# Side-chain preferences of a minibinder against a phage tail protein

The target is a phage tail protein from Eubacteriales.

Target sequence: MSEKKSELVGRHKRVAYMNTDATGSSPKFERMTNFTTMTNGKNPKEYSRQYVDEIAERADVVGYAPAIEYSFDRYTNNPVHEKIATIHDGEKLGDDAHVEVVVVDFFKKSDKGDKCYATKRTYAVIPDSDGDGTDALVYSGSLKSVSDIEEGYVTETDFTSKTVTYAKGDYAATE

Starting binder: GAEEEAELEAELQRARQELENYADYIFRLMKNNPNISEEEKEALRQQLRRMRRQIFRIRQRLRRVRRRAAAS

In silico complex, binder last:
Amino acid sequence: MSEKKSELVGRHKRVAYMNTDATGSSPKFERMTNFTTMTNGKNPKEYSRQYVDEIAERADVVGYAPAIEYSFDRYTNNPVHEKIATIHDGEKLGDDAHVEVVVVDFFKKSDKGDKCYATKRTYAVIPDSDGDGTDALVYSGSLKSVSDIEEGYVTETDFTSKTVTYAKGDYAATE
Amino acid sequence: GAEEEAELEAELQRARQELENYADYIFRLMKNNPNISEEEKEALRQQLRRMRRQIFRIRQRLRRVRRRAAAS
């Protein structure tokens, strides 16, 4: 019998994407990459293993946590870093510090194989690094859920996708 | 040791919870007062900066404890 639970770590990918649209005109969900930390804010230390930028491996912690701790060194040409850094550096307050995140289960595909299950939430970005100069290139803080979870799907089925197109609805519904 | 590390981790968690609560308070305040003054916004930012500095200091202490444990 195959090991159903062994698939949780290596082969079934849950990946997070953040809406980086700065104009408010249409969402652009970009893969959250190049984080040195992305963990459940309440997990015991022995559960926090770590990962530095895992394209395909760490989204399951993000998708279910009420508060997610993050840390990253600032990269150029990373739109998620830019979105978060703008909130940190501009000291955005209230609604201006909220971001939408879509989490995709690439292992949950529609029968036709053209959709993957996804959820969407809005999080408050809560910077917790003090920007006192020398740490300006290191960003850390937390994401705290401020919305109910919404169920939907994406039309990208490759777990290496850099962006996804999200829609509310049942991923298993016939067209 | 392990006890000191655990105490600092708990202190860090409490400080982060306070920050989250304050961020929540700011959101509700601004939603209920859409014409909040720039002076009031700056006061909110100054409190956030103080809370972040507290978190930074706890992290620095935690790094020192962890370095000592790794060097032993």

Every structure and binding outcome described here is computed, and none has been measured.

## Binder helix 1 and the target surface

The first variant carries two mutations in the binder's first helix: glutamate in place of Ala2, which has no stable target contact, and tryptophan in place of Phe27, which rests on target Gly94, Asp95 and His98. It is predicted to bind far worse than the starting design, which remains the reference for comparison. No reliable binding pose emerges. Since position 2 lies outside the interface, the bulkier ring at 27 is the likelier cause.

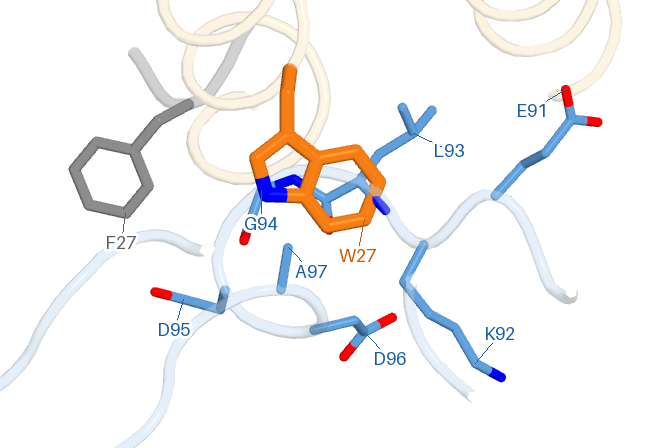
Tryptophan in place of binder Phe27, overlaid on the reference pose near target Leu93, Gly94 and Asp95, with the old side chain gray, the new one orange and target residues blue. These views use one predicted model apiece and draw its polar contacts as dashes; only those that persist from model to model count as bonds in the text.

Tryptophan in place of Phe27 is next combined with isoleucine in place of Glu20, which lies against target Ile126 and Lys144, and lysine in place of Phe56, a helix 2 residue that grazes target Asp135. The calculation strongly disfavors this variant and cannot place it with confidence. Trp27 is the mutation it shares with the previous one.

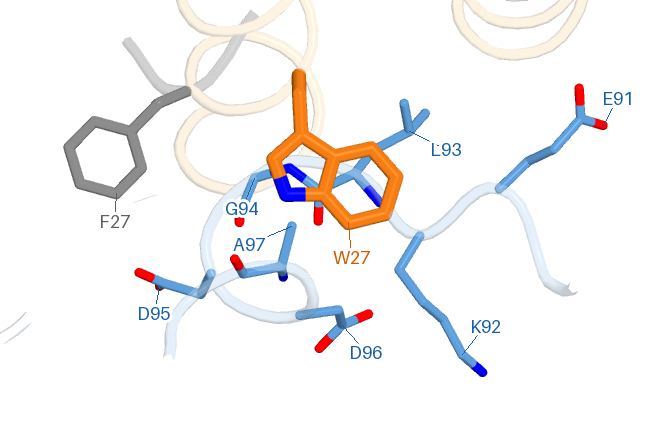
Tryptophan in place of binder Phe27, overlaid on the reference pose near target Gly94 and Asp95.

Another variant again has isoleucine in place of Glu20 and lysine in place of Phe56, now with valine in place of Ile26, which contacts target Leu93. It outperforms the start in silico and becomes the reference, carrying all three mutations forward. Ile20 lies against target Ile126 and Ser142, Val26 only brushes Leu93, and Lys56 has no stable partner. Binder Arg16 and Arg59 gain hydrogen bonds to target Ser142 and Ser129, respectively, while Phe27 loses target Asp95. A nonpolar side chain plausibly covers Ile126 better than a carboxylate does, although no mutation is isolated. The contrast with the preceding variant casts further suspicion on Trp27.

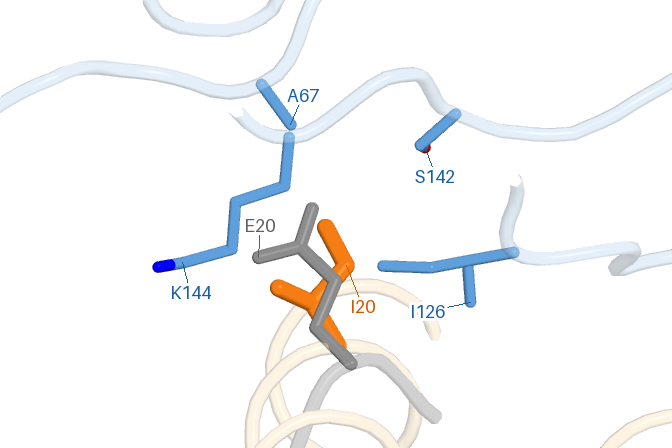
Isoleucine in place of binder Glu20, beside target Ile126, Ser142 and Lys144.

## Binder helix 2 and the target loops at Glu91 and Pro127

In helix 1, Leu19 contacts target Ile126 and Asp128; in helix 2, Arg45 lies along target Glu91 and Leu93 and hydrogen-bonds to the Glu91 backbone. With serine in place of Leu19 and tyrosine in place of Arg45, the binder scores far below the reference and has no dependable pose. Serine would leave Ile126 less covered, and a rigid ring may not reproduce arginine's reach to the backbone.

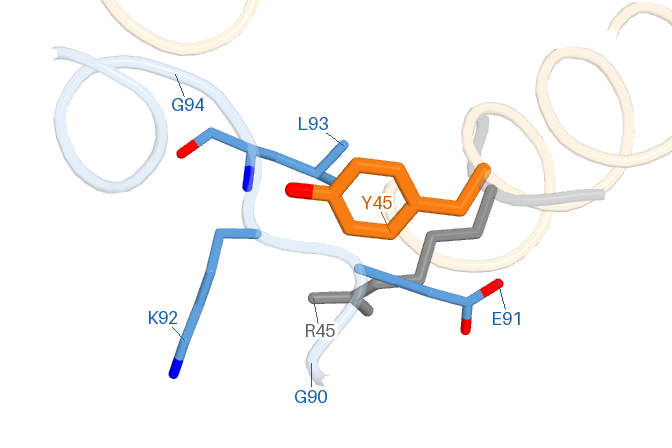
Tyrosine in place of binder Arg45, overlaid on the reference pose near target Glu91 and Leu93.

Histidine in place of Arg45 is paired with phenylalanine in place of Arg52, which rests on target Pro127 and Asp128. The pair is predicted to be severely damaging, and the pose is uncertain. Removing two positive charges probably weakens attraction to these acidic loops.

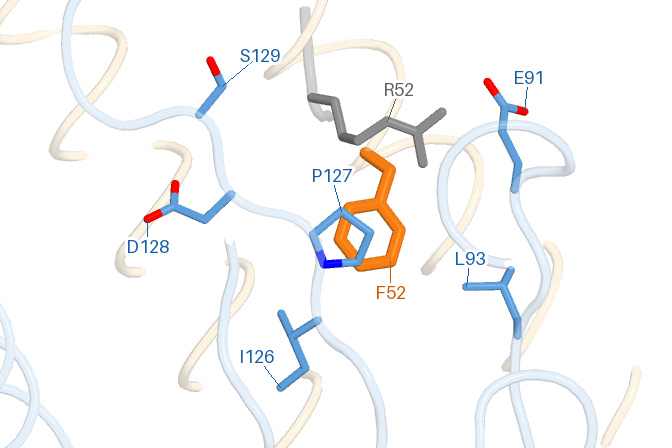
Phenylalanine in place of binder Arg52, near target Glu91, Pro127 and Asp128.

Histidine in place of Arg52 comes with valine in place of Ala23, a helix 1 residue that sits against target Ile126. Predicted binding is far worse, with no credible placement. Valine may crowd a close approach and forms helices less readily, while histidine is shorter than arginine and mostly uncharged.

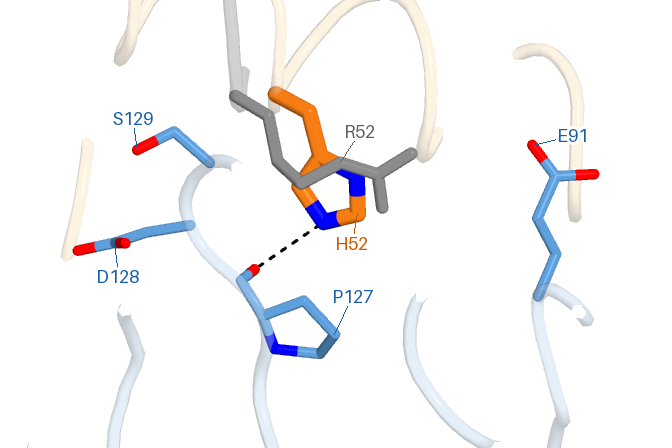
Histidine in place of binder Arg52, near target Pro127, Asp128 and Ser129.

The next variant has lysine in place of Ile20, the partner of target Ile126 and Ser142, and leucine in place of Arg52. It underperforms badly in silico and yields no trustworthy complex. Lys20 would bring positive charge near target Lys144, while Leu52 removes it from beside target Asp128; either could be responsible.

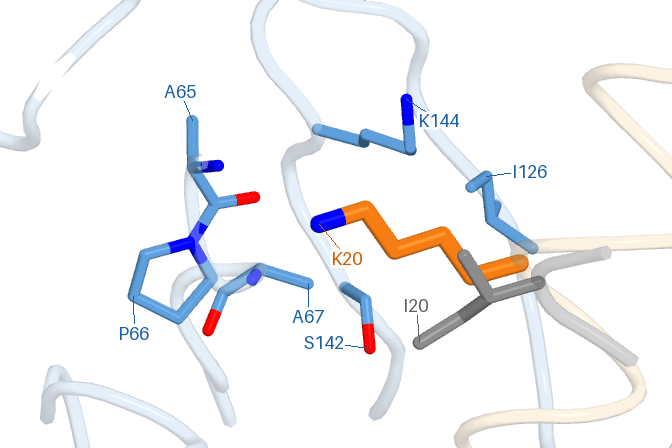
Lysine in place of binder Ile20, overlaid on the reference pose near target Ile126, Ser142 and Lys144.

Tyrosine in place of Arg52 is joined by aspartate in place of Leu62, which has no persistent target contact. This variant also scores far below the reference, without a reliable pose. The loss of Arg52 is a recurring suspect, though aspartate could also destabilize helix 2.

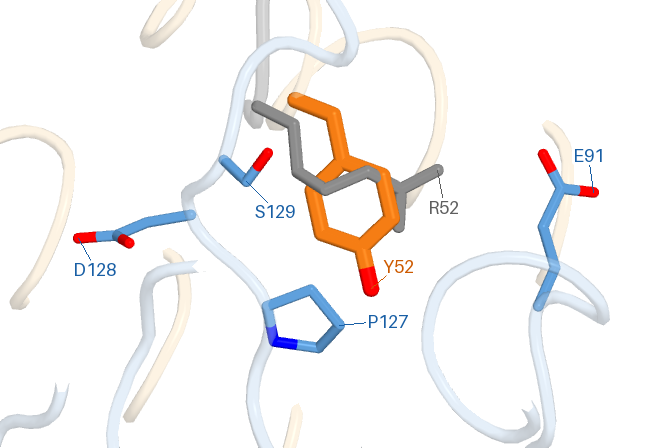
Tyrosine in place of binder Arg52, near target Glu91, Pro127 and Asp128.

## Around target Ile126, Asp128 and Lys144

Binder Asp24 forms a salt bridge with target Lys144, and Arg59 forms one with target Asp128 while hydrogen-bonding to Ser129 and Ser140. A variant with methionine in place of Asp24 and lysine in place of Arg59 is predicted to bind better and becomes the reference. Met24 lies against target Lys144 and Val146, Lys59 keeps the arginine's partners, and binder Arg16 loses its bond to target Ser142. The added nonpolar contact may be worth more than an exposed salt bridge, but the two mutations are not tested apart.

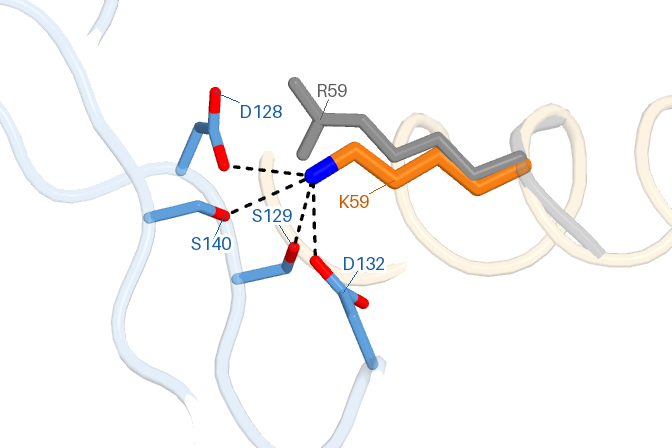
Lysine in place of binder Arg59, among target Asp128, Ser129 and Ser140.

Tryptophan in place of Leu19, next to target Ile126 and Asp128, is combined with tyrosine in place of Ile55, which also touches Asp128. The calculation heavily disfavors the result and finds no convincing pose. Two large rings may not fit where the helices meet this loop.

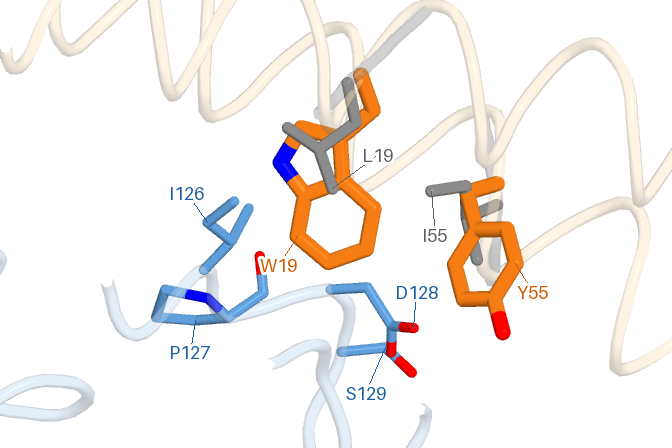
Tryptophan in place of binder Leu19 and tyrosine in place of Ile55, overlaid on the reference pose near target Ile126 and Asp128.

Binder Ile20 now contacts target Ile126, Ser142 and Lys144, while Leu48 in helix 2 just grazes target Leu93. Tyrosine in place of Ile20 with glutamate in place of Leu48 is predicted to bind far worse. Tyr20 keeps Ile126 and Lys144 but not Ser142, and Glu48 brushes Leu93 and Pro127. Binder Leu19 loses target Asp128, and Lys59 gains a salt bridge to target Asp130. These modest shifts do not explain so large a drop, though an acid near target Glu91 may contribute.

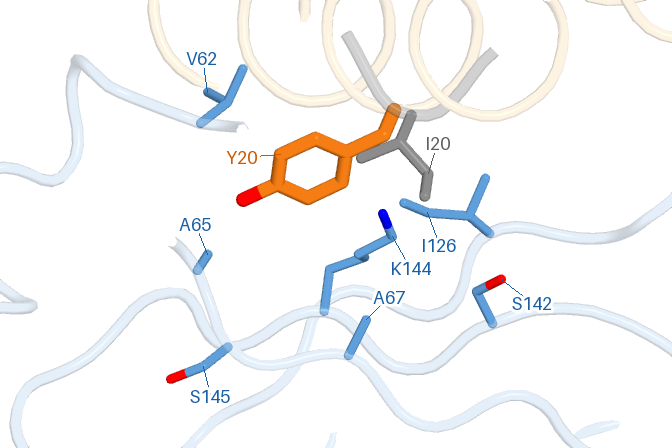
Tyrosine in place of binder Ile20, beside target Ile126, Ser142 and Lys144.

## Binder position 16 and target Glu69

Arg16, in helix 1, lies against target Glu69 and forms salt bridges with it and Asp128. Alanine in place of Arg16 is tested with tyrosine in place of Ile20 and tryptophan in place of Phe27, which now rests on target His98. The set is predicted to be highly damaging, leaving no dependable pose. Alanine cannot form the bridges, but both rings also appear in earlier disfavored variants.

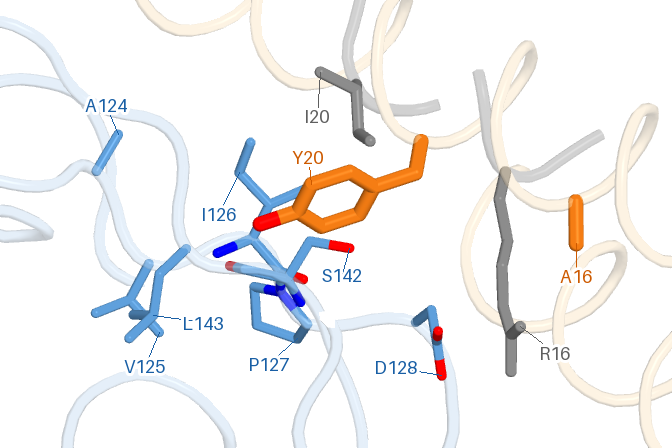
Tyrosine in place of binder Ile20 and alanine in place of Arg16, overlaid on the reference pose near target Ile126, Asp128 and Ser142.

Glutamate in place of Arg16 and asparagine in place of Ile20 accompany lysine in place of Arg49, a helix 2 residue salt-bridged to target Glu91. The variant greatly underperforms in silico, and its placement is unresolved. Glu16 would be expected to repel target Glu69 and Asp128, and Asn20 offers target Ile126 little nonpolar surface.

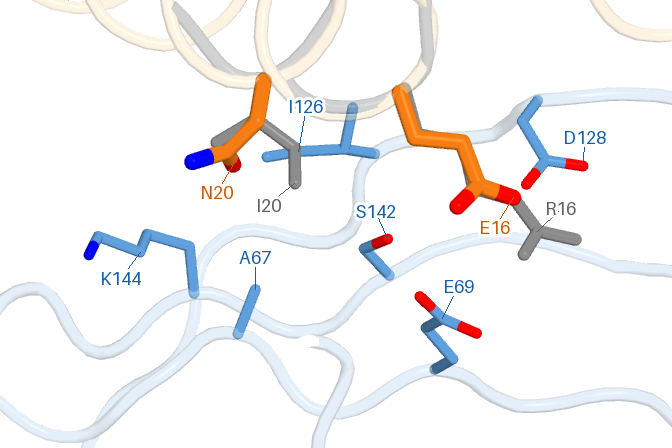
Asparagine in place of binder Ile20 and glutamate in place of Arg16, overlaid on the reference pose near target Glu69, Ile126 and Asp128.

Another variant combines glycine in place of Arg16, tryptophan in place of Phe27, and arginine in place of Lys56, which lightly touches target Ser129 and Asp130. It scores far below the reference. The binder shifts to a different pose in which none of the new residues has a stable target contact, perhaps because anchors at both 16 and 27 are disturbed.

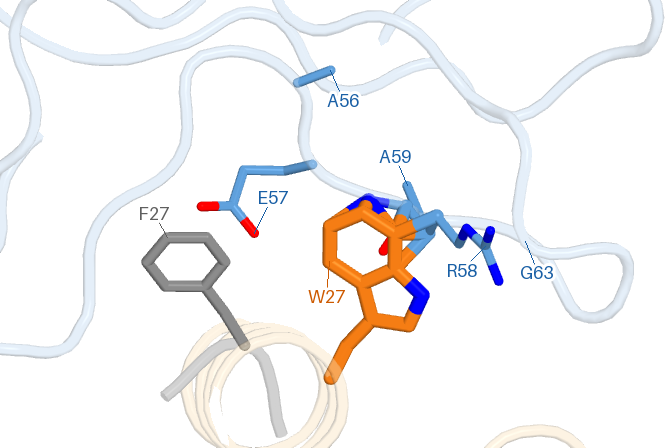
Tryptophan in place of binder Phe27, with the reference binder overlaid on the variant's pose near target Glu57, Arg58 and Ala59.

Lysine in place of Arg16 is paired with arginine in place of Lys59, the partner of target Asp128, Ser129 and Ser140. The exchange is favored by the calculation, and both mutations enter the reference. Lys16 bridges only to target Glu69. Arg59 keeps the Asp128 salt bridge and the Ser140 hydrogen bond, and binds the Asp128 backbone instead of Ser129. Position 16 thus appears to need positive charge rather than arginine itself, though which mutation supplies the gain is unknown.

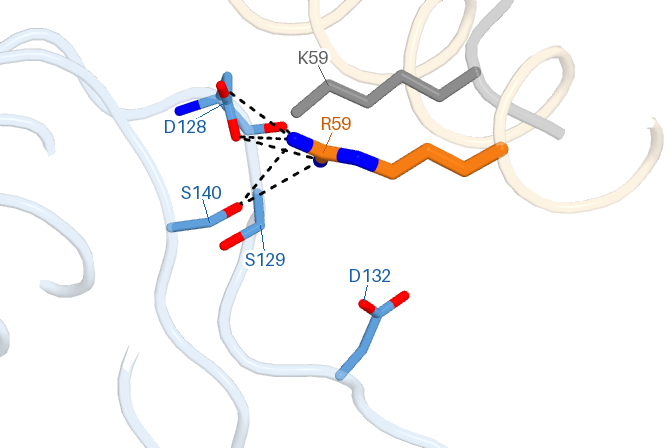
Arginine in place of binder Lys59, among target Asp128, Ser129 and Ser140.

## Between target Leu93 and Asp128

Tyrosine in place of Leu19, beside target Ile126 and Asp128, comes with serine in place of Arg45, the partner of target Glu91 and Leu93, and glutamate in place of Arg28, which has no stable target contact. Predicted binding is far worse, and no reliable pose is found. Tyrosine may be too bulky, and serine is probably too short to reach the Glu91 backbone.

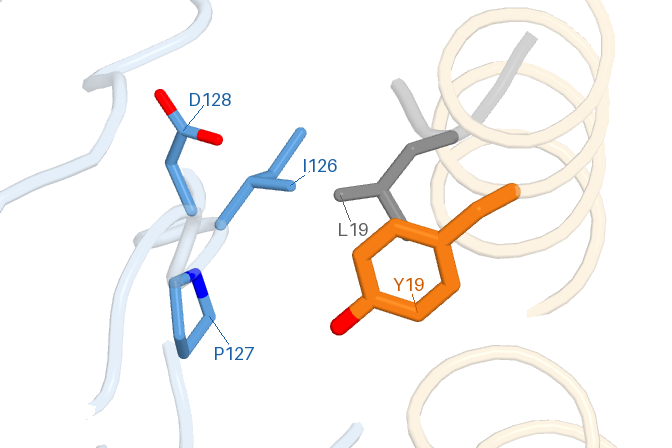
Tyrosine in place of binder Leu19, near target Ile126, Pro127 and Asp128.

Binder Arg52 now bridges to target Glu91 and lies along Pro127, Asp128 and Ser129. Lysine in place of Arg52 is combined with tyrosine in place of Lys41, which rests on target Leu93, and glutamate in place of Leu48, which grazes it. The calculation strongly disfavors the variant and leaves its pose in doubt. Charge alone may not suffice at 52, but Tyr41 or Glu48 could equally account for the loss.

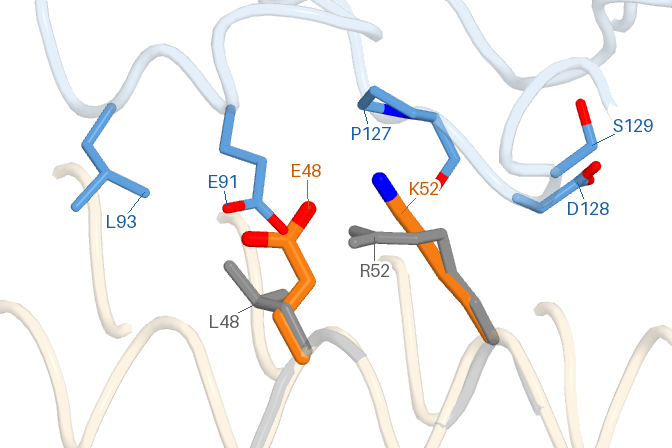
Lysine in place of binder Arg52 and glutamate in place of Leu48, overlaid on the reference pose near target Glu91, Leu93 and Pro127.

At three of the same sites, a further variant has glutamate in place of Leu19, methionine in place of Leu48 and tyrosine in place of Arg52. It is predicted to bind far worse, with no credible complex. Glu19 would set an acid beside target Asp128, and Tyr52 cannot form the salt bridge to target Glu91.

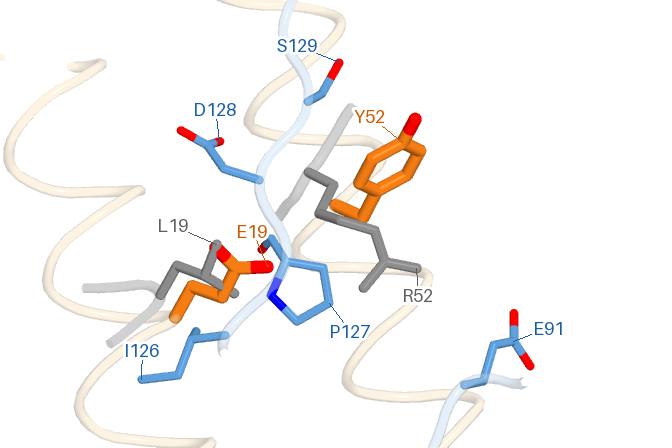
Tyrosine in place of binder Arg52 and glutamate in place of Leu19, near target Glu91, Ile126 and Asp128.

## The interface as a whole

The best design is the reference obtained with lysine at 16 and arginine restored at 59. It differs from the start by Lys16, Ile20, Met24, Val26 and Lys56, and is predicted to bind far better, with a confidently modelled interface.

Final binder: GAEEEAELEAELQRAKQELINYAMYVFRLMKNNPNISEEEKEALRQQLRRMRRQIKRIRQRLRRVRRRAAAS

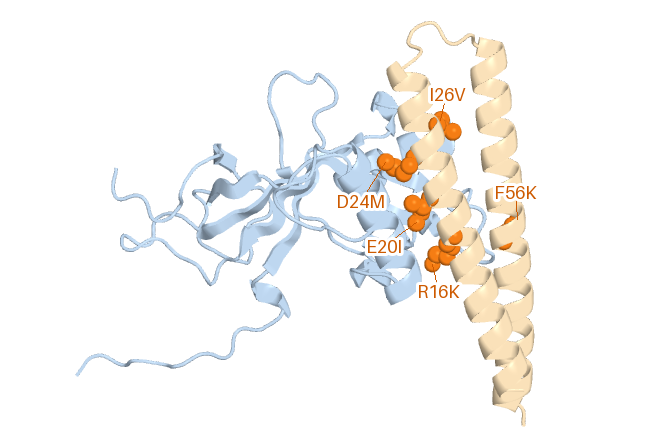
The final complex, with the target pale blue, the binder pale orange and side chains that differ from the start as orange spheres.

The predictions favor a nonpolar face on helix 1. Binder Leu19, Ile20 and Ala23 cover target Ile126, Met24 reaches target Lys144 and Val146, and Phe27 and Met30 lie against the target's Leu93, Gly94 and His98.

Around this face, they favor long, positive side chains. Binder Lys16 pairs with target Glu69, Arg49 and Arg52 with Glu91, Lys56 with Asp132, and Arg59 with Asp128. Binder Arg45 hydrogen-bonds to the target's Glu91 backbone and, like Lys41, rests on its Leu93.

Every variant that replaces Leu19, Arg45 or Arg52 is strongly disfavored, as is every one with tryptophan at 27, glutamate at 48, an uncharged or acidic residue at 16, or lysine, asparagine or tyrosine at 20. Because mutations always come in groups, these cautions are inferences. Together they suggest that the target prefers aliphatic side chains over Ile126 and positive charge at its acidic residues, with little room for larger rings.